# Side-chain recognition between an antibody Fv and an mRNA interferase

The target was a bacterial mRNA interferase: MAWRVKKLTPKRYEIYFADLNPTAGSEISKIRPVVIISDDAMNKYLETVVICPITSKIHPTWRSRLQIDCAGKQSEIAVDQIRTISKTRLKQKVDQLSNPQASQLRRMITEMYGE

The starting antibody Fv was: VH: QVQLVQSGAEVKKPGASVKVSCKASGYTFTRYGMHWVRQAPGQGLEWMGRIGFNSDEAKYAPRLQDRVTMTRDTSTSTVYMELSSLRSEDTAVYYCARLDFWDEDNEFGEMYWGQGTTVTVSS VL: DVVMTQSPLSLPVTLGQPASISCKSSQSLVDFDDLTFLNWFQQRPGQSPRRLIYKVSNRDSGVPDRFSGSGSGTDFTLKISRVEAEDVGVYYCMQLDDLPYTFGQGTRLEIK

Predicted complex (target, then binder):
């Protein structure tokens, strides 16, 4: 049986549908895919995860957006909208990043939020 | 309008390989991945795998992963599916299909299918 | 792999009568805010498949309202309220909940 019930143990770089409501301002809202960026130790022991929302609205000139294939559709990881959310907001697993996609995401996070 | 035009029918011997092409037009090729689905004579549909817009990220059905390779050529808007070590049970119509199941506004675009390519494996 | 089991596999129907096709999954599909990725396809003789229903119950564009889908968890149903001659073909359910994506065996609808 797939683990579609309350006892999720999400892994880093997995993609889930999540309920991001309510939000404020220009924050990305609605039920949509998110990628888990918090590490597996945090994901195991905390009641929260850190995510980036995924959107199908493409902004190719925005440096904070990483182009990915999400379940057969060109999508963007919105690295500019990193959020901590409760695990209870996570629903269905949809996809996961490959190693190259994960590497690209790590480089972009470092570029935006590191040194 | 979206069109997926596949290469012509193929007749192959057991142990050979086949490479089927699927040329896309009528949409932004790089925005969408491509799925391959096959149908043996008188049988149901079997999902073989998909290739995303990043050609290194293909995902294959476990039954076929050792024998199937999907690639794409952005300059010609063409996706390829290659199946090796052919057996008689690989005789089927092979379809490329553009599958969407998620969109920002909860509206799904129509699914588009190629016309199918018949591959016959016989000695 | 999620196994999708359809019944019946053959469905002879008299014109104008209702038809019902069952699809059961080997594991529960996620059912949250209409995000259950269970689709229905029609394949007319000699044609490529056509999507009829997406996410359990949403009719695709151009699909007549005599087609309806329902269900949750492991049990899903496609209904045709009044069968017409153009409905002859094979019907497939497909889950997109877990990789690899899988289809049911197909239900061949025929006019008696």
């Amino acid at each position: 049986m797939a683990w579609r019930v309350k006892k999720l143990t999400p892994k880093r770089y997995e993609i889930y549908f999540a309920d991001l409501n309510p939000t404020a301002g220009s924050e990305i809202s609605k039920i949509r895919p998110v990628v888990i960026i918090s590490d597996d130790a945090m994901n195991k022991y905390l009641e929260t995860v850190v995510i980036c929302p995924i959107t199908s609205k493409i902004h190719p000139t925005w440096r904070s957006r990483l182009q990915i294939d999400c379940a057969g559709k060109q999508s963007e990881i919105a690295v500019d909208q990193i959020r901590t959310i409760s695990k209870t907001r996570l629903k269905q697993k949809v996809d996961q990043l490959s190693n190259p996609q994960a590497s690209q995401l790590r480089r972009m996070i470092t570029e935006m939020y590191g040194e | 309008q979206v069109q997926l035009v596949q290469s012509g029918a193929e007749v192959k011997k057991p142990g050979a390989s086949v490479k089927v092409s699927c040329k896309a037009s009528g949409y932004t090729f790089t925005r969408y991945g491509m799925h391959w689905v096959r149908q043996a004579p008188g049988q149901g549909l079997e999902w073989m795998g998909r290739i995303g817009f990043n050609s290194d990220e293909a995902k294959y059905a476990p039954r076929l992963q050792d024998r199937v390779t999907m690639t794409r050529d952005t300059s010609t808007s063409t996706v390829y599916m290659e199946l090796s070590s052919l057996r008689s049970e690989d005789t089927a119509v092979y379809y490329c299909a553009r599958l969407d199941f998620w969109d920002e506004d909860n509206e799904f675009g129509e699914m588009y299918w190629g016309q199918g390519t018949t591959v016959t494996v016989s000695s | 792999d999620v196994v999708m089991t359809q019944s019946p596999l053959s469905l002879p129907v008299t014109l104008g009568q209702p038809a019902s096709i069952s699809c059961k999954s080997s594991q529960s599909l996620v059912d949250f805010d209409d995000l259950t990725f269970l689709n229905w396809f029609q394949q007319r003789p000699g044609q490529s498949p056509r999507r009829l229903i997406y996410k359990v119950s949403n009719r695709d564009s151009g699909v007549p309202d005599r087609f309806s889908g329902s269900g949750s968890g492991t049990d899903f149903t496609l209904k045709i309220s009044r069968v017409e001659a153009e409905d002859v073909g094979v019907y497939y359910c497909m889950q997109l909940d877990d990789l690899p994506y899988t289809f049911g065996q197909g239900t061949r609808l025929e006019i008696k």

Every structure and outcome here came from a computational prediction of the interface, with nothing measured in a laboratory.

## The heavy-chain loops

The first candidate carried E57N in the heavy chain (HC; the light chain is LC, and each is numbered sequentially), and predicted binding was essentially unchanged. HC Glu57, in CDR-H2, had formed a hydrogen bond with target Ser98, whereas asparagine rested against target Asp69. One contact apparently made up for the other, and the starting Fv remained the working design.

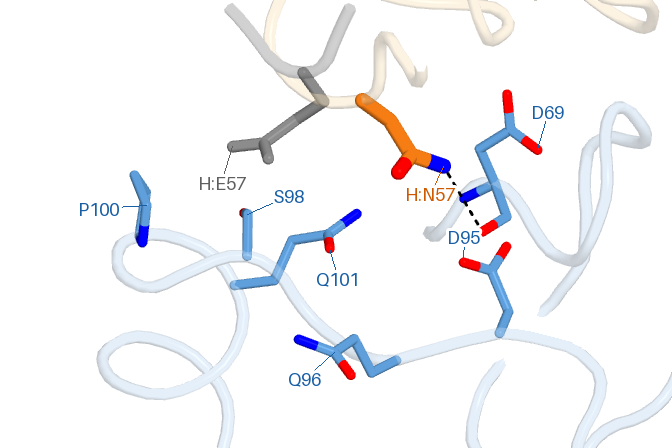
HC E57N is shown near target Asp69 and Ser98, with the old side chain in gray, the new one in orange and target residues in blue. Here and below, any dashes link polar atoms that lie close in one sampled model; the text goes by what most predictions agree on, which may be fewer bonds.

HC G33K, in CDR-H1, brought a predicted loss. The backbone of HC Gly33 had been hydrogen-bonded to that of target Gly72, and the lysine candidate could not be placed reliably. Two glycines allow main chains to approach closely, which probably left little room for a long side chain.

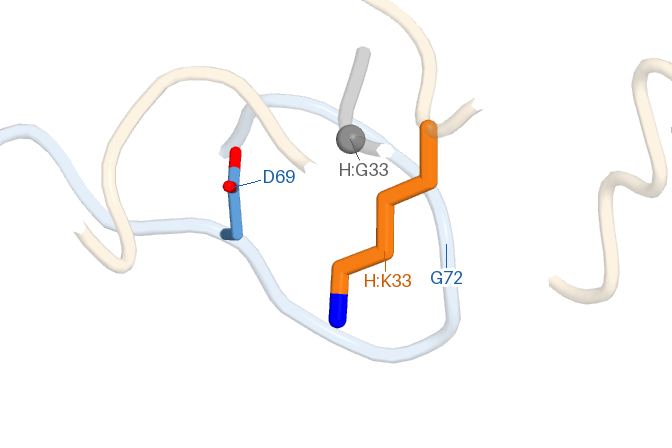
HC G33K is shown with target Asp69 and Gly72.

In CDR-H3, HC F101R also gave a predicted loss. HC Phe101 had lain against target Ala71 and Val94, both nonpolar. The arginine's position was uncertain, but such a patch would offer a charged group little in return for shedding its water.

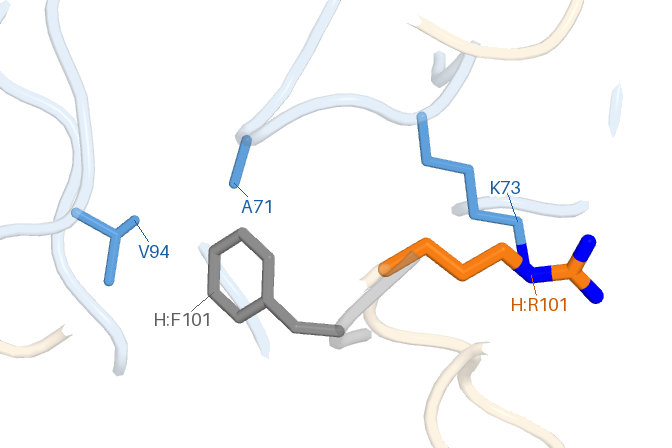
HC F101R appears beside target Ala71, Lys73 and Val94.

The next mutation, HC R50P in CDR-H2, was a predicted loss. HC Arg50 had both leaned on target Ala71 and formed a salt bridge with target Asp95. No dependable arrangement emerged for proline, which lacks the reach and charge for that bridge and may also have strained the backbone.

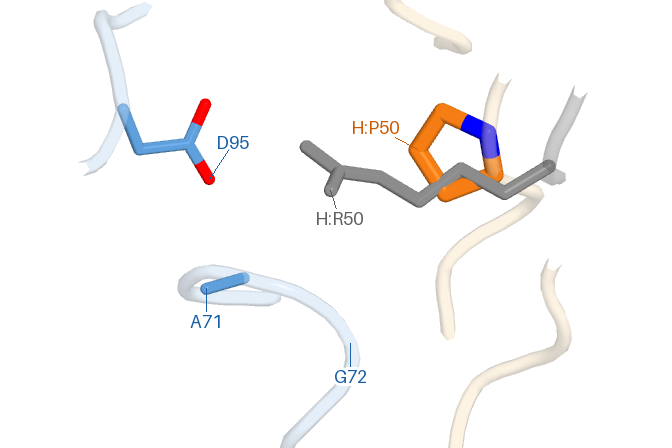
HC R50P is shown with target Ala71, Gly72 and Asp95.

At the same position, HC R50N likewise produced a predicted loss. Its contacts were unresolved. Asparagine is polar and free of proline's backbone restrictions, so the result suggested that giving up the long, charged link to target Asp95 was costly in itself.

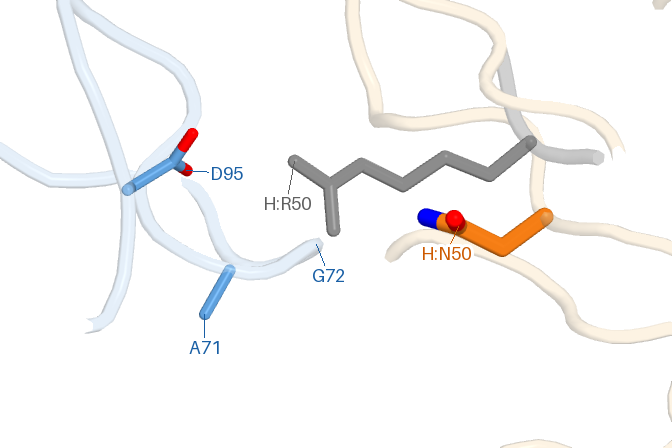
Target Ala71, Gly72 and Asp95 are drawn around HC R50N.

With HC R31T, in CDR-H1, the outcome was a predicted loss. HC Arg31 had hydrogen-bonded to the backbones of target Ser56 and Gln74 and made close contact with target Ile58 and Gln74, although it sat near the like charge of target Lys73. The threonine candidate had no reliable geometry. Arginine's contacts seemed to be worth more than relief from that repulsion.

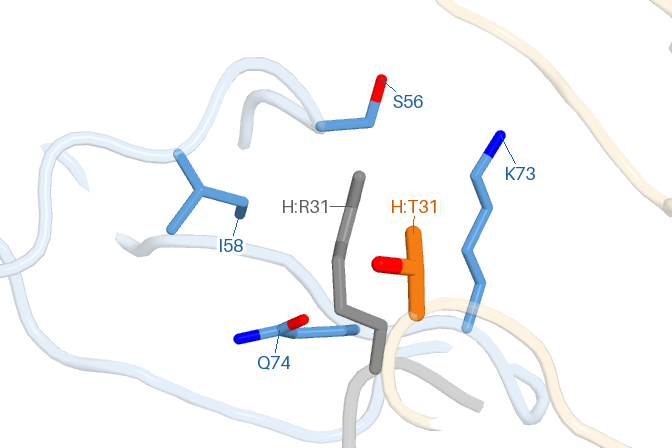
HC R31T is shown with target Ser56, Ile58, Lys73 and Gln74.

## CDR-L3 and the neighboring heavy-chain loops

LC L96H, in CDR-L3, made no appreciable difference to predicted binding. LC Leu96 had no consistent contact with the target, which may explain the tolerance, though the histidine complex was too uncertain to interpret. The working design was still the starting Fv.

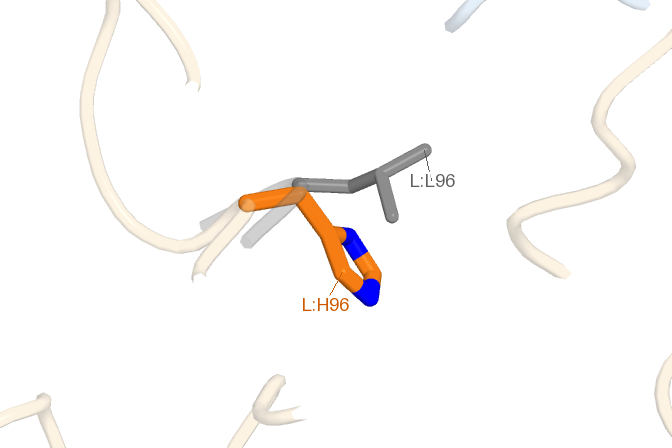
LC L96H is shown with no target residue close enough to be drawn.

Back in CDR-H2, HC E57T gave a predicted gain and entered the working design. The glutamate's hydrogen bond to target Ser98 gave way to packing between threonine and target Asp69. Removing a negative charge near an aspartate may have helped, but asparagine had done that too, and touched the same residue, without benefit. Threonine's compact, branched shape perhaps fitted better; the contacts alone did not separate the two.

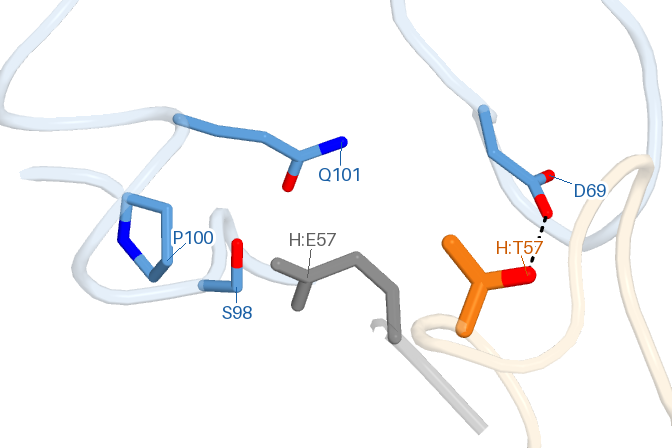
HC E57T appears with target Asp69, Ser98, Pro100 and Gln101.

HC W102Y, an exchange of aromatic residues in CDR-H3, led to a predicted loss. HC Trp102 had spread across target Phe17, Pro33, Thr55 and Ser56 while its backbone hydrogen-bonded to target Lys73. Tyrosine could not be located with confidence, and its smaller ring probably could not cover the same surface.

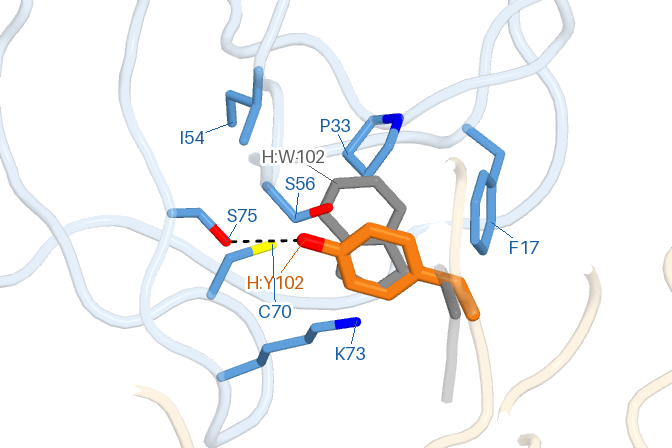
HC W102Y is shown among target Phe17, Pro33, Ser56 and Lys73.

For HC T57L, the predicted loss was large. HC Thr57 had nestled against target Asp69, and no trustworthy structure was obtained with leucine. Since glutamate and asparagine had both been tolerated, the likely difficulty was wholly nonpolar bulk beside a carboxylate, more than size alone.

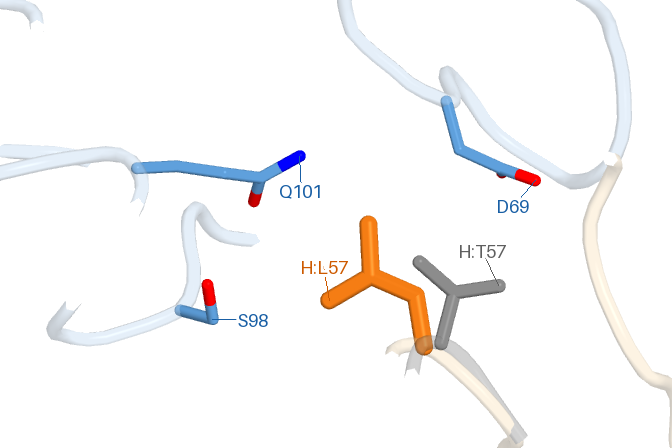
HC T57L is shown with target Asp69, Ser98 and Gln101.

The CDR-L3 mutation LC D97T left the prediction about level and was not kept. LC Asp97 had paired with target Arg4 in the starting Fv, but in the working design it only grazed target Gln92 and Lys93. Threonine settled against target Gln92 as the binder shifted, while LC Val30 lost its contact with that residue. The two changes may have cancelled out.

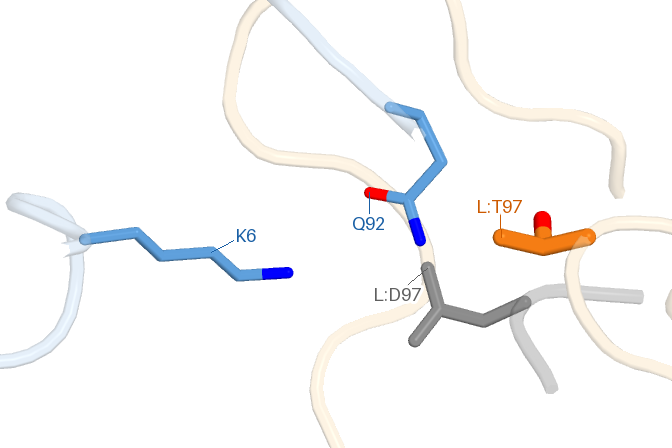
LC D97T appears beside target Lys6 and Gln92.

## CDR-H2 and CDR-H3 against the target's strands and loops

HC R50K preserved a positive charge and resulted in a large predicted loss. Whether lysine retained anything of arginine's contacts with target Ala71 and Asp95 could not be determined. Charge alone appeared insufficient, perhaps because the site needed the flat guanidinium group, which can pack and donate hydrogen bonds in several directions at once.

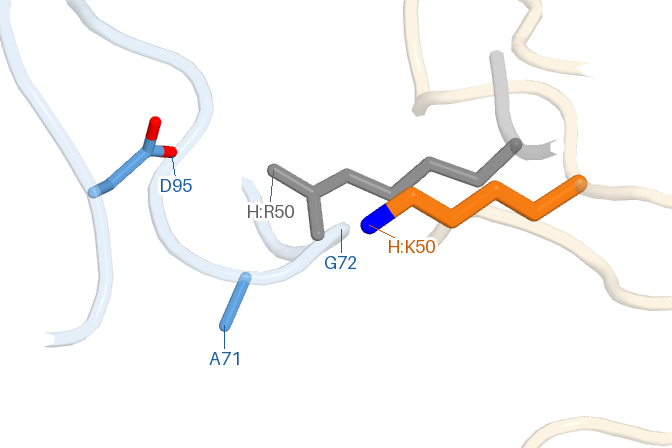
HC R50K is shown with target Ala71, Gly72 and Asp95.

The candidate with HC E107I, in CDR-H3, showed a predicted gain and became the working design. HC Glu107 had made no lasting target contact, whereas isoleucine lay against target Phe17, a natural partner for a hydrophobic side chain.

Other contacts changed with it. HC Asp100 replaced HC Asp103 in a salt bridge with target Lys73, HC Trp102 gained packing against target Cys70 and a hydrogen bond to its backbone, and HC Arg31 lost touch with target Ile58. The benefit may therefore have come from this rearrangement as well as from covering the aromatic ring.

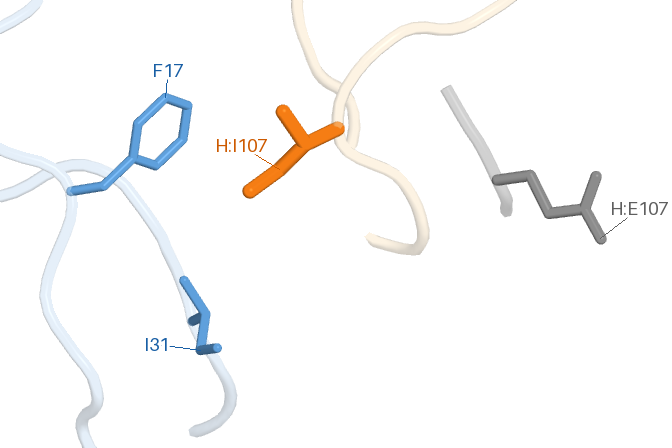
HC E107I is shown with target Phe17 and Ile31, with the old binder laid onto the new pose.

HC R50H, tested on this background, registered a predicted loss. Histidine only brushed target Ala71 and Gly72, and the salt bridge to target Asp95 was gone. The bridge from HC Asp100 to target Lys73 also disappeared, as did a hydrogen bond from the backbone of LC Leu35 to target Gln92. New packing of HC Glu104 against target Ser56 apparently did not compensate. Like the other replacements here, histidine seemed unable to match arginine's combination of reach, charge and shape.

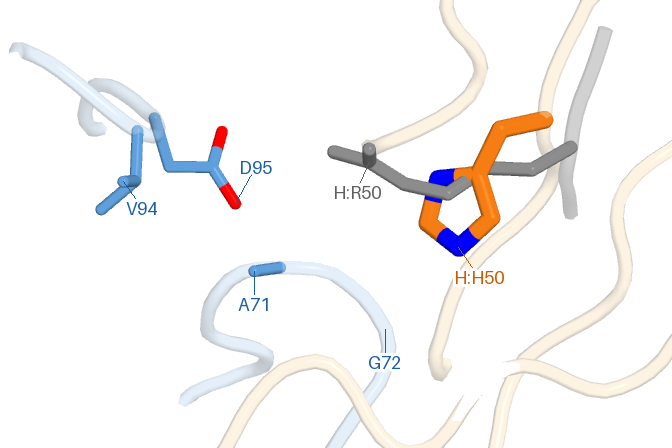
HC R50H appears with target Ala71, Gly72, Val94 and Asp95.

HC W102L caused a large predicted loss. By this stage the tryptophan touched target Phe17, Pro33, Ile54, Thr55, Ser56 and Cys70 and hydrogen-bonded to the Cys70 backbone. Leucine, whose placement remained uncertain, has neither a broad ring nor a side-chain hydrogen-bond donor. Together with the tyrosine result, this suggested a site suited specifically to indole.

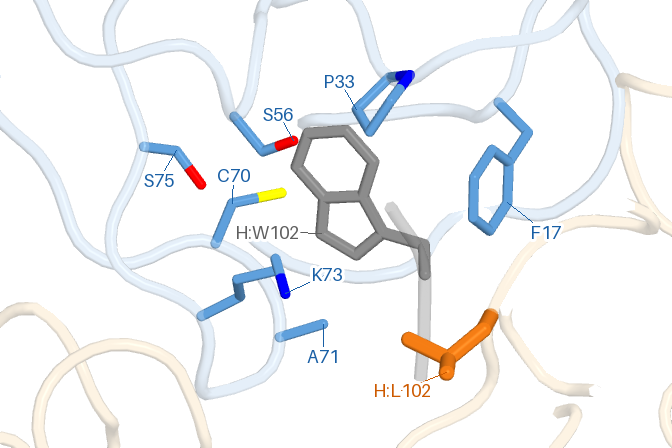
HC W102L is shown near target Phe17, Pro33, Ser56 and Cys70, with the variant laid onto the earlier design's pose.

In CDR-H2, HC F53N yielded a predicted gain and was retained. HC Phe53 had packed against target Asp69 and Gln74, with a hydrogen bond from its backbone to Asp69. Asparagine kept the Asp69 interactions and gave up Gln74, so no new contact explained the result. A small polar side chain may simply have suited these polar surroundings better than a phenyl ring.

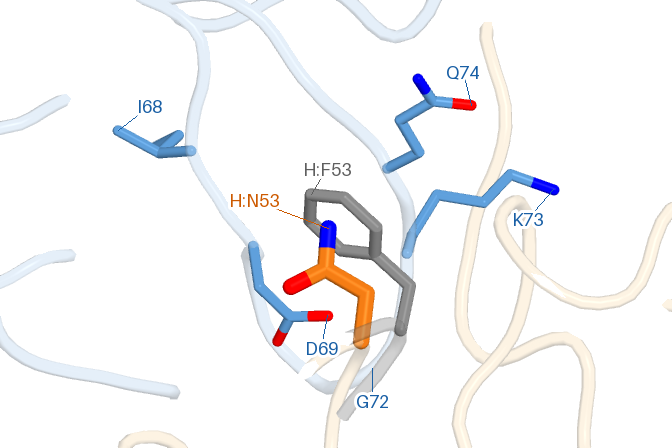
HC F53N is shown with target Asp69, Gly72 and Gln74.

## The interface as a whole

The best design combined HC E57T, E107I and F53N. Its interface was confidently modelled, and it represented a large predicted gain over the starting Fv.

Its sequence was: VH: QVQLVQSGAEVKKPGASVKVSCKASGYTFTRYGMHWVRQAPGQGLEWMGRIGNNSDTAKYAPRLQDRVTMTRDTSTSTVYMELSSLRSEDTAVYYCARLDFWDEDNIFGEMYWGQGTTVTVSS VL: DVVMTQSPLSLPVTLGQPASISCKSSQSLVDFDDLTFLNWFQQRPGQSPRRLIYKVSNRDSGVPDRFSGSGSGTDFTLKISRVEAEDVGVYYCMQLDDLPYTFGQGTRLEIK

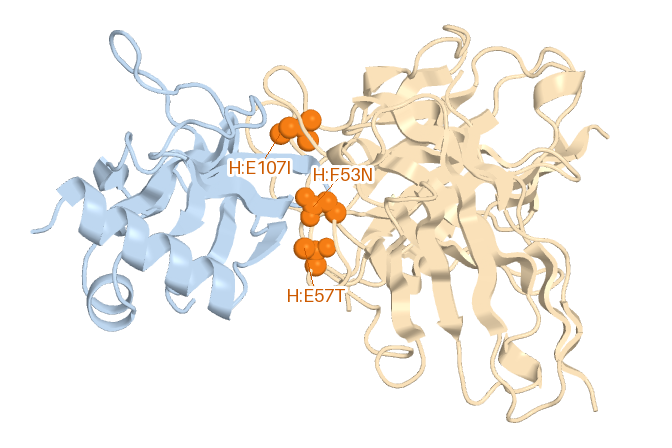
The whole final complex is shown with the target in pale blue, the binder in pale orange and the side chains that differ from the start as orange spheres.

The predictions favored a hydrophobic center built from CDR-H3: tryptophan at HC 102 across the surface around target Phe17, Pro33 and Cys70, phenylalanine at HC 101 against target Ala71 and Val94, and isoleucine at HC 107 on target Phe17. Around it they favored arginine at HC 50 to reach target Asp95, arginine at HC 31 to engage the target backbone, and glycine at HC 33 for a close approach to target Gly72. Beside target Asp69 they preferred small, neutral, polar residues, namely asparagine at HC 53 and threonine at HC 57.

The final model also held salt bridges from HC Lys59, Asp100, Glu104 and Asp105 to target Asp95, Lys73, Arg32 and Lys30, respectively. Nonpolar CDR-L1 residues lay over target Phe17, Ile31, Lys91 and Gln92. None of these binder positions was varied, so their importance was untested, while the CDR-L3 mutations made little difference.

The predictions disfavored a smaller residue in place of HC Trp102 or Arg31, a charged arginine at HC 101, a long side chain at HC 33 and nonpolar bulk at HC 57. They also went against every replacement tried for HC Arg50, even the similarly charged lysine.